# Side-chain replacements in a nanobody against a STAS/SEC14 protein

The target is a STAS/SEC14 domain-containing protein from Archangiaceae.

Target sequence: MTIQREWKFGTHTAHFEQPDILWVKIHGETTLQDAIALSELYGELGNKHPYFVVTDLTDATSVETEAREHVSKSINPGWFLGSVYIGAGFVQKAVAKSLAFVHAMTGKLTFDMHFVATEPEARELIARERAQLSTRVA

Starting nanobody, numbered sequentially: QVQLVESGGGLVQPGRSLRLSCAASGYTISNAAMAWYRQAPGKQRELVASIITESDTMYADSVKGRFTISRDNGKNTVYLQMNSLKPEDTAVYYCNVLLFDYWGQGTQVTVSS

Structure prediction before any mutation:
Amino acid sequence: MTIQREWKFGTHTAHFEQPDILWVKIHGETTLQDAIALSELYGELGNKHPYFVVTDLTDATSVETEAREHVSKSINPGWFLGSVYIGAGFVQKAVAKSLAFVHAMTGKLTFDMHFVATEPEARELIARERAQLSTRVA
Amino acid sequence: QVQLVESGGGLVQPGRSLRLSCAASGYTISNAAMAWYRQAPGKQRELVASIITESDTMYADSVKGRFTISRDNGKNTVYLQMNSLKPEDTAVYYCNVLLFDYWGQGTQVTVSS
């Protein structure tokens, strides 16, 4: 399987770690163009196989209103095994939870959402989630 | 067409209480997170409280234990109960639909002796 391993969009970057982790690093403001590019990447990967997405918000600042609206309409929760945010502030947590609530209200499948301070914590969380998923499937 | 109208602000002494209301029209508040922000003169607007469900609320550390966000879906109205008010709570308070960034015009709260 040959998947593009790294992406850049605006001031942001992403890379895919086999077998199932997309790492996203947000730097500065997220524009509508950035949200469109990211949403397309999410779908391209997720339509093949669901994955864990880790979003590092440590250096994030703001999100354009149109970008926020685009994400709320374009994300398919079925793309994700789980979602982990690194370094989310108070507002960013509220927005992320609001998005998950809107998807749950529409009857879509939901995924677990986690907030951590560091990449090692994110890896520990994903290891636990993988163990739980294996138990359910088995 | 979304309209949010805040009310209930005023001048009060430290230690007193106020209850802010935000009446919504053109939007059903039970379908999304609702929030209260505040902006003091010369400061950035800051998130004070948000509510997704009755059991899923979040508060800024500066107001935790003193402020309570709630809503009445039947009246399509969000509330902010503000107890033990301090001079530092002086600000214009804004109601907001968090995900879609819809804002009211605000209501002034002044806490002064």

All structures and outcomes here are computed predictions, with no binding measurements behind them.

## 1. Leu98→Ile/Phe100→His

In the binder's CDR3, Leu98 touches target Ala94 and makes a backbone hydrogen bond to Arg68, while Phe100 rests against target Glu69. Modelled in complex, the candidate seems a stronger binder and becomes the current lead. Ile98 keeps both contacts and adds target Val95 and Ser98; His100 hydrogen-bonds to Glu69. Fuller packing or a polar partner for the carboxylate could explain the gain.

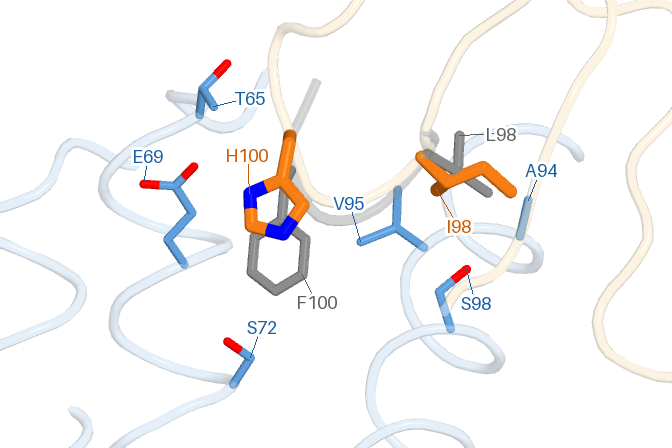
Leu98→Ile/Phe100→His near target Glu69, Ala94 and Val95, with old side chains gray, new ones orange and target residues blue. Here and below, any dashes link polar atoms that lie close in one sampled model; only those that persist from model to model count as bonds in the text.

## 2. Leu99→Phe

The binder's Leu99 lies against target Ser98 and Leu99. With phenylalanine, predicted affinity sinks far below the current lead's. No reliable binding arrangement emerges, perhaps because the ring is too bulky for this spot.

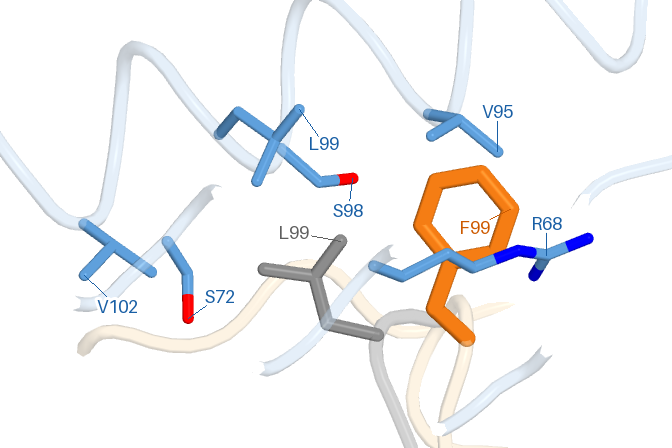
Leu99→Phe, laid onto the earlier pose, near target Ser98, Leu99 and Val102.

## 3. Leu99→Ile

The same leucine, touching target Ser98 and Leu99, now becomes its isomer. This renders the binder more potent in the prediction, and the replacement is kept. Ile99 retains both contacts and reaches target Glu69, while binder Asp101 gains a salt bridge to target Arg68. Branching nearer the backbone may seat the loop better.

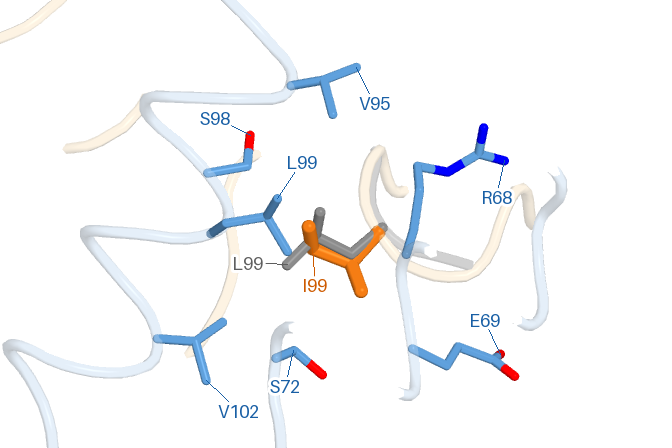
Leu99→Ile among target Arg68, Glu69, Ser98 and Leu99.

## 4. Thr53→Ile/Ile98→Gln

Thr53 in CDR2 meets target Phe101, and Ile98 meets target Val95 and Ser98. This candidate's computed binding is far weaker than the current lead's. Its placement is uncertain; a polar amide beside valine could be costly, though Ile53 may contribute.

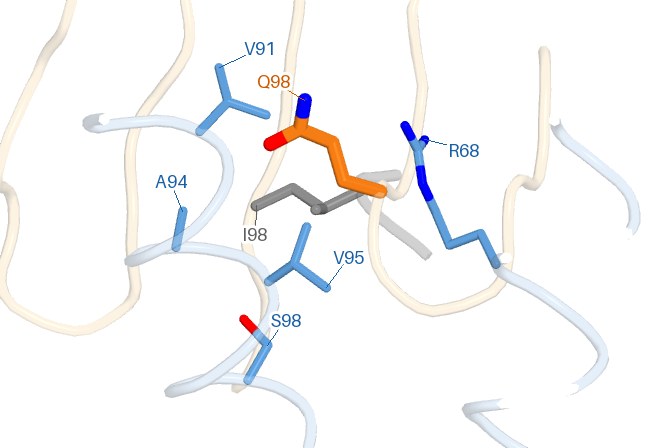
Ile98→Gln facing target Ala94, Val95 and Ser98.

## 5. Asn31→His/Ser50→Glu

Asn31 in CDR1 grazes target Phe101 and Met105, and Ser50 in CDR2 just reaches target Ala94. The pair is a large predicted regression. His31 stays peripheral, while Glu50 presses on Ala94 and hydrogen-bonds to target Ser98. However, binder Thr53 and His100 lose their packing against target Phe101 and Glu69, respectively. Accommodating the carboxylate may disturb the wider interface.

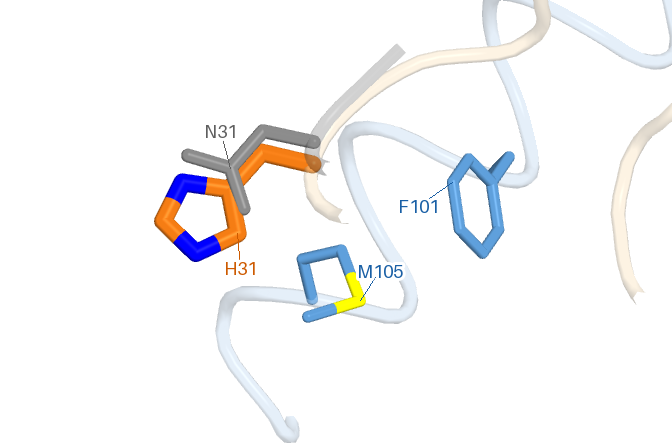
Asn31→His beside target Phe101 and Met105.

## 6. Ile98→Phe/Asp101→Lys

Ile98 sits against target Val95 and Ser98; Asp101 hydrogen-bonds to target Thr65 and pairs with Arg68. This candidate is expected to bind far less tightly than the current lead. It cannot be placed with confidence. Lysine could repel the arginine, and phenylalanine could crowd the helix.

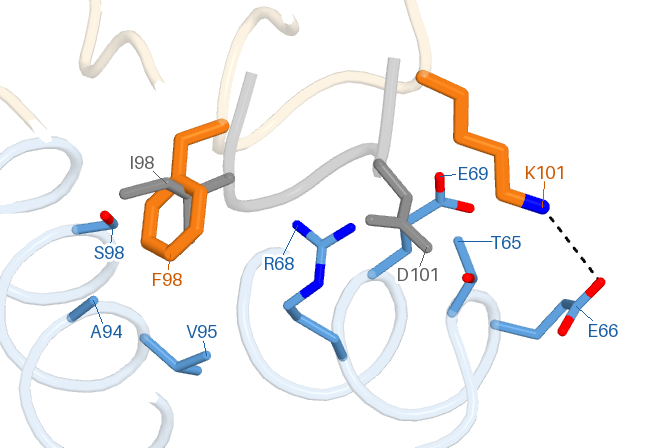
Ile98→Phe/Asp101→Lys with target Thr65, Arg68, Val95 and Ser98.

## 7. Ile98→Met/His100→Trp

Ile98 contacts target Val95 and Ser98, while His100 both touches and hydrogen-bonds to target Glu69. In the modelled complex, the candidate appears a weaker binder. Met98 shifts to target Ala94, Trp100 turns to target Lys73, and binder Met58 loses target Lys97. The larger side chains apparently trade useful contacts for poorer ones.

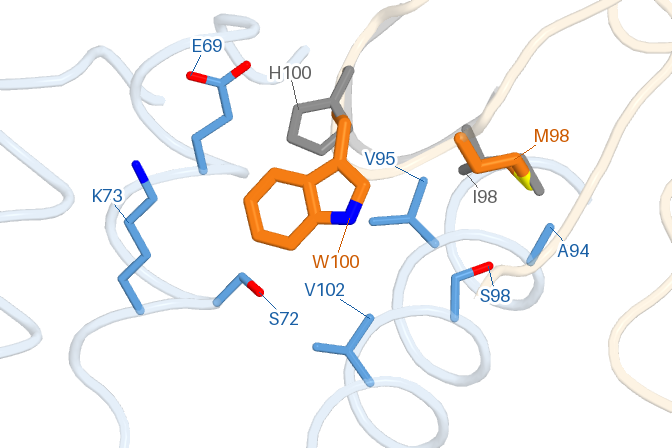
Ile98→Met/His100→Trp near target Glu69, Lys73, Ala94 and Val95.

## 8. Ala33→Ile/Ile99→Leu

Ala33 in CDR1 abuts target Ser98, and Ile99 touches target Glu69, Ser98 and Leu99. Predicted affinity falls far below the current lead's, with no dependable complex. Leucine reverses an earlier gain, and isoleucine may need more room than position 33 offers.

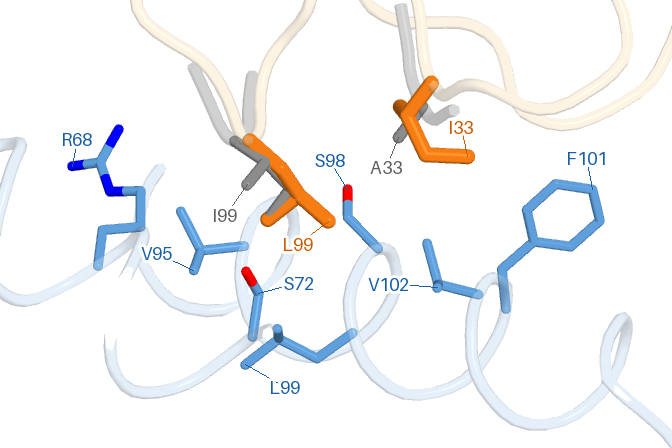
Ala33→Ile/Ile99→Leu around target Ser98, Leu99 and Phe101.

## 9. Ile52→Asp/Asp101→Ser

Ile52 in CDR2 lies against target Lys97 and Phe101, while Asp101 engages target Thr65 and Arg68. The replacements leave the modelled binder much less potent. Its position is unresolved, but putting a charge beside an aromatic ring and removing a salt bridge are both plausible costs.

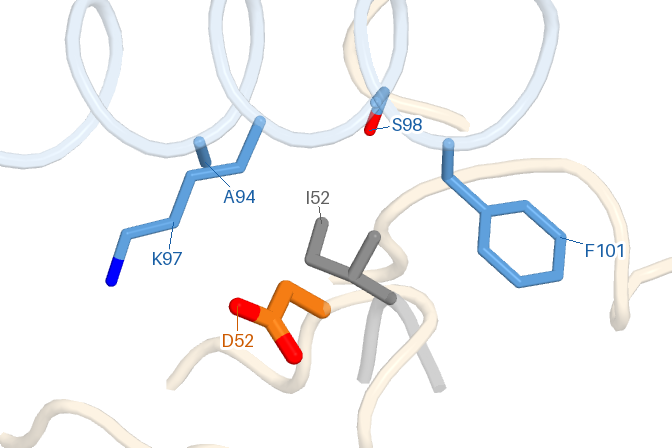
Ile52→Asp beside target Lys97 and Phe101.

## 10. Ile99→Leu/His100→Tyr

Ile99 touches target Glu69, Ser98 and Leu99, and His100 hydrogen-bonds to that glutamate. Binding is computed to be weaker than the current lead's. The new leucine exchanges Glu69 for target Val102, and Tyr100 touches Glu69 without a hydrogen bond. Binder Asp101 also loses its bridge to target Arg68, consistent with Ile99 helping to position it.

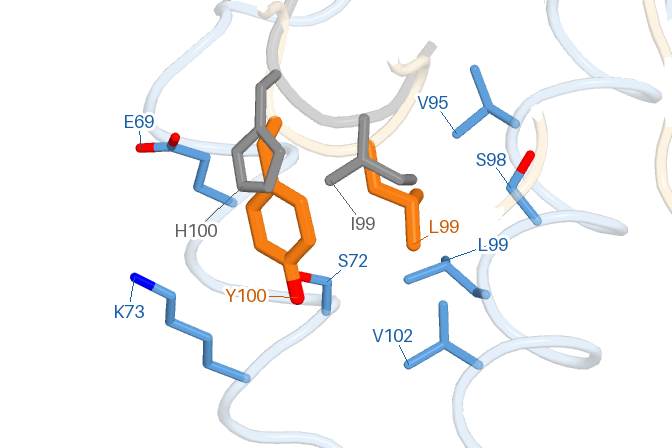
Ile99→Leu/His100→Tyr near target Glu69, Leu99 and Val102.

## 11. Ile98→Leu/His100→Thr

Ile98 rests on target Val95 and Ser98, with His100 bonded to target Glu69. The prediction is a large step backward. Leu98 sits on target Ala94 instead, with a backbone hydrogen bond to Arg68, and binder Ala60 loses target Phe90. Thr100 scarcely reaches Glu69, suggesting it is too short to stand in for histidine.

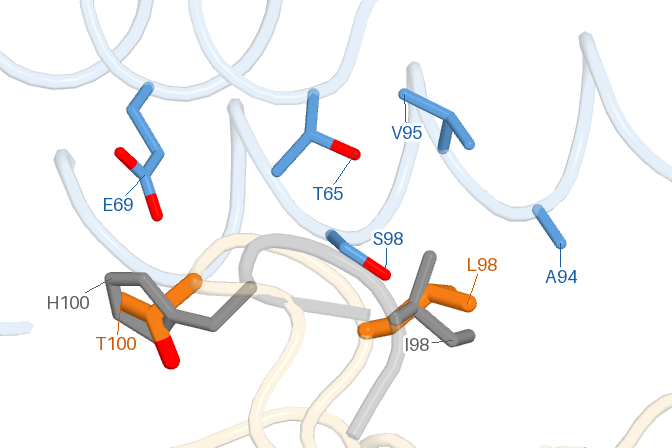
Ile98→Leu/His100→Thr with target Glu69, Ala94 and Val95.

## 12. Ser30→Lys/Ile98→Val

Ser30 in CDR1 brushes target Phe101 and Met105; Ile98 contacts target Val95 and Ser98. The candidate is predicted to bind less tightly than the current lead. Lys30 only skims Phe101, and Val98 keeps both partners, so the contacts do not clearly explain the decline.

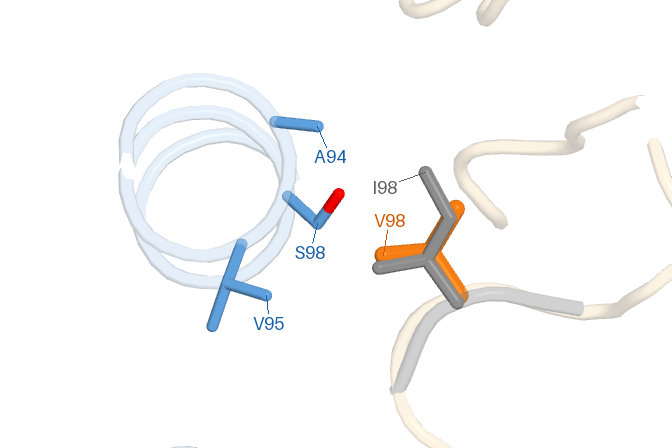
Ile98→Val against target Ala94, Val95 and Ser98.

## 13. Asn31→Asp/Ile52→Leu

Asn31 lightly touches target Phe101 and Met105, and Ile52 leans on target Lys97 and Phe101. As modelled, the candidate seems no different as a binder, so the current lead stays. Asp31 remains marginal and Leu52 keeps both contacts, although binder His100 loses its packing on target Glu69. Position 52 appears to tolerate a similar hydrophobe.

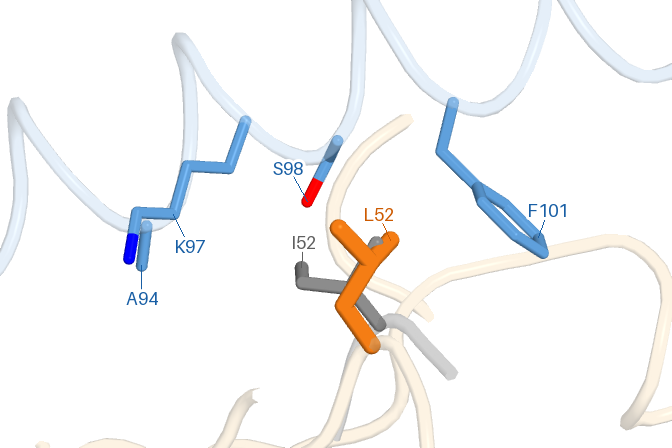
Ile52→Leu next to target Lys97 and Phe101.

## 14. Ser50→Gly/Met58→Ile

Ser50 grazes target Ala94, while Met58 in CDR2 spans target Phe90, Lys93, Ala94 and Lys97. Expected affinity drops far below the current lead's. Ile58 retains only Phe90, which Gly50 hardly reaches. Binder Ala60 loses target Phe90, Ile98 loses target Ser98, and His100 loses its hydrogen bond. Shortening both side chains may leave this face unsupported.

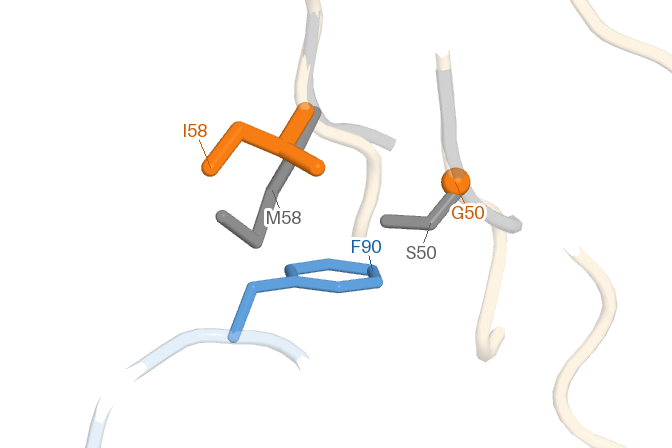
Ser50→Gly/Met58→Ile beside target Phe90, with the old binder laid onto the new pose.

## 15. Asn31→Phe/Ser50→Lys

Both original residues make glancing contacts, Asn31 with target Phe101 and Met105, and Ser50 with target Ala94. The replacements are predicted to render the binder far less potent. No trustworthy complex results. Lys50 might be repelled by target Lys97, though an effect of Phe31 cannot be excluded.

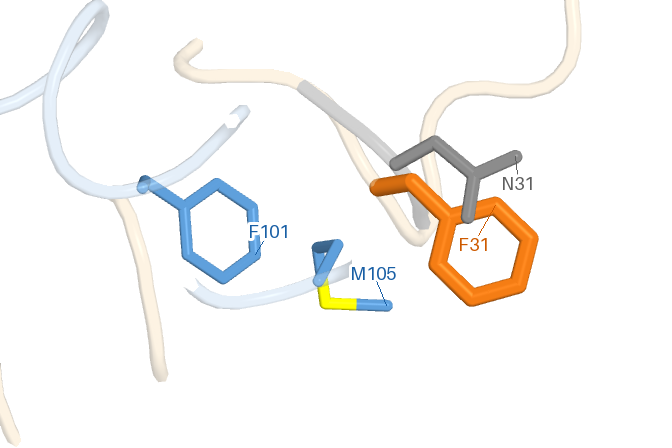
Asn31→Phe, laid onto the earlier pose, near target Phe101 and Met105.

## 16. Ser50→Tyr/Met58→Glu

Ser50 hardly meets target Ala94, whereas Met58 covers target Phe90, Lys93, Ala94 and Lys97. Computed binding is stronger, and this candidate becomes the current lead. Tyr50 now lies against Phe90, Ala94 and Lys97, and Glu58 forms a salt bridge with that lysine. The ring seems to take over most of methionine's packing, freeing position 58 to supply a charge, but neither replacement is tested alone.

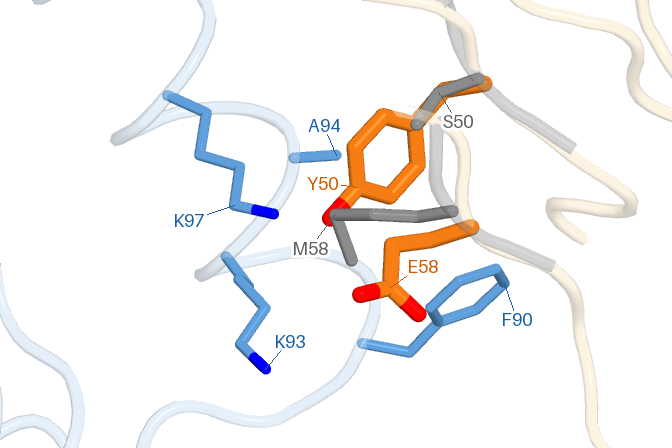
Ser50→Tyr/Met58→Glu among target Phe90, Lys93, Ala94 and Lys97.

## 17. Tyr50→Lys/Asp101→Asn

Tyr50 covers target Phe90, Ala94 and Lys97, and Asp101 holds target Thr65 and Arg68. The pair is a large predicted regression from the current lead, with no reliable placement. Losing the ring, adding positive charge near Lys97 and neutralizing the partner of Arg68 could each contribute.

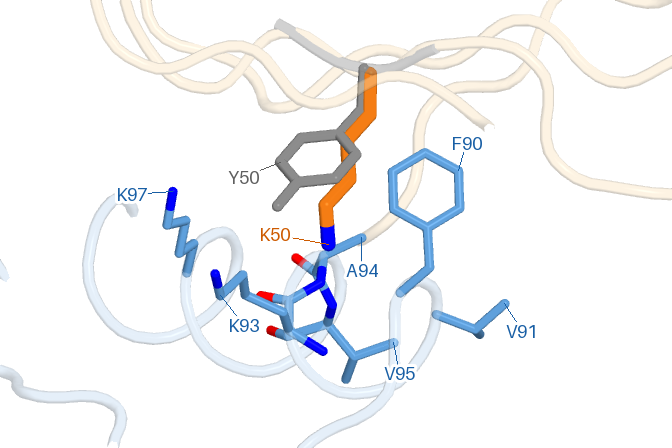
Tyr50→Lys, laid onto the earlier pose, near target Phe90, Ala94 and Lys97.

## What the predictions favor

The best design is candidate 16, carrying Ser50→Tyr/Met58→Glu/Leu98→Ile/Leu99→Ile/Phe100→His. It has a confidently modelled interface and is predicted to bind far better than the starting nanobody.

Final sequence: QVQLVESGGGLVQPGRSLRLSCAASGYTISNAAMAWYRQAPGKQRELVAYIITESDTEYADSVKGRFTISRDNGKNTVYLQMNSLKPEDTAVYYCNVIIHDYWGQGTQVTVSS

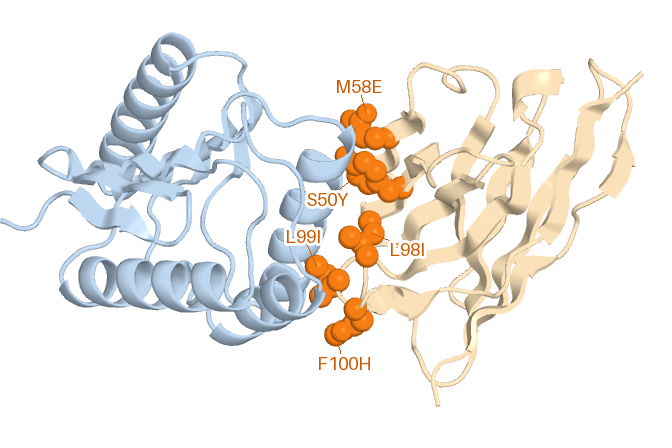
The final complex, with the target pale blue, the binder pale orange and side chains that differ from the start as orange spheres.

Against this helical surface, the predictions favor isoleucine at binder positions 98 and 99, together covering target Val95, Ser98 and Leu99. Beside them, they favor His100 for a hydrogen bond to target Glu69, and the acidic Asp101 for target Thr65 and Arg68. Only the benefit of Ile99 is isolated; the other preferences are inferred from paired replacements.

In CDR2, the favored arrangement combines an aromatic Tyr50 over target Phe90 and Ala94, isoleucine or leucine at 52, and the acids Asp56 and Glu58 around target Lys97. Unchanged binder residues complete the interface: small Ala33 against target Ser98, Thr53 against target Phe101, and framework Leu47 and Ala60 against target Phe90.

The predictions argue against an aromatic ring at binder position 99 and, less directly, against charge at 50 or 52, extra bulk at 33, and giving up Ile98, His100 or the negative charge at 101.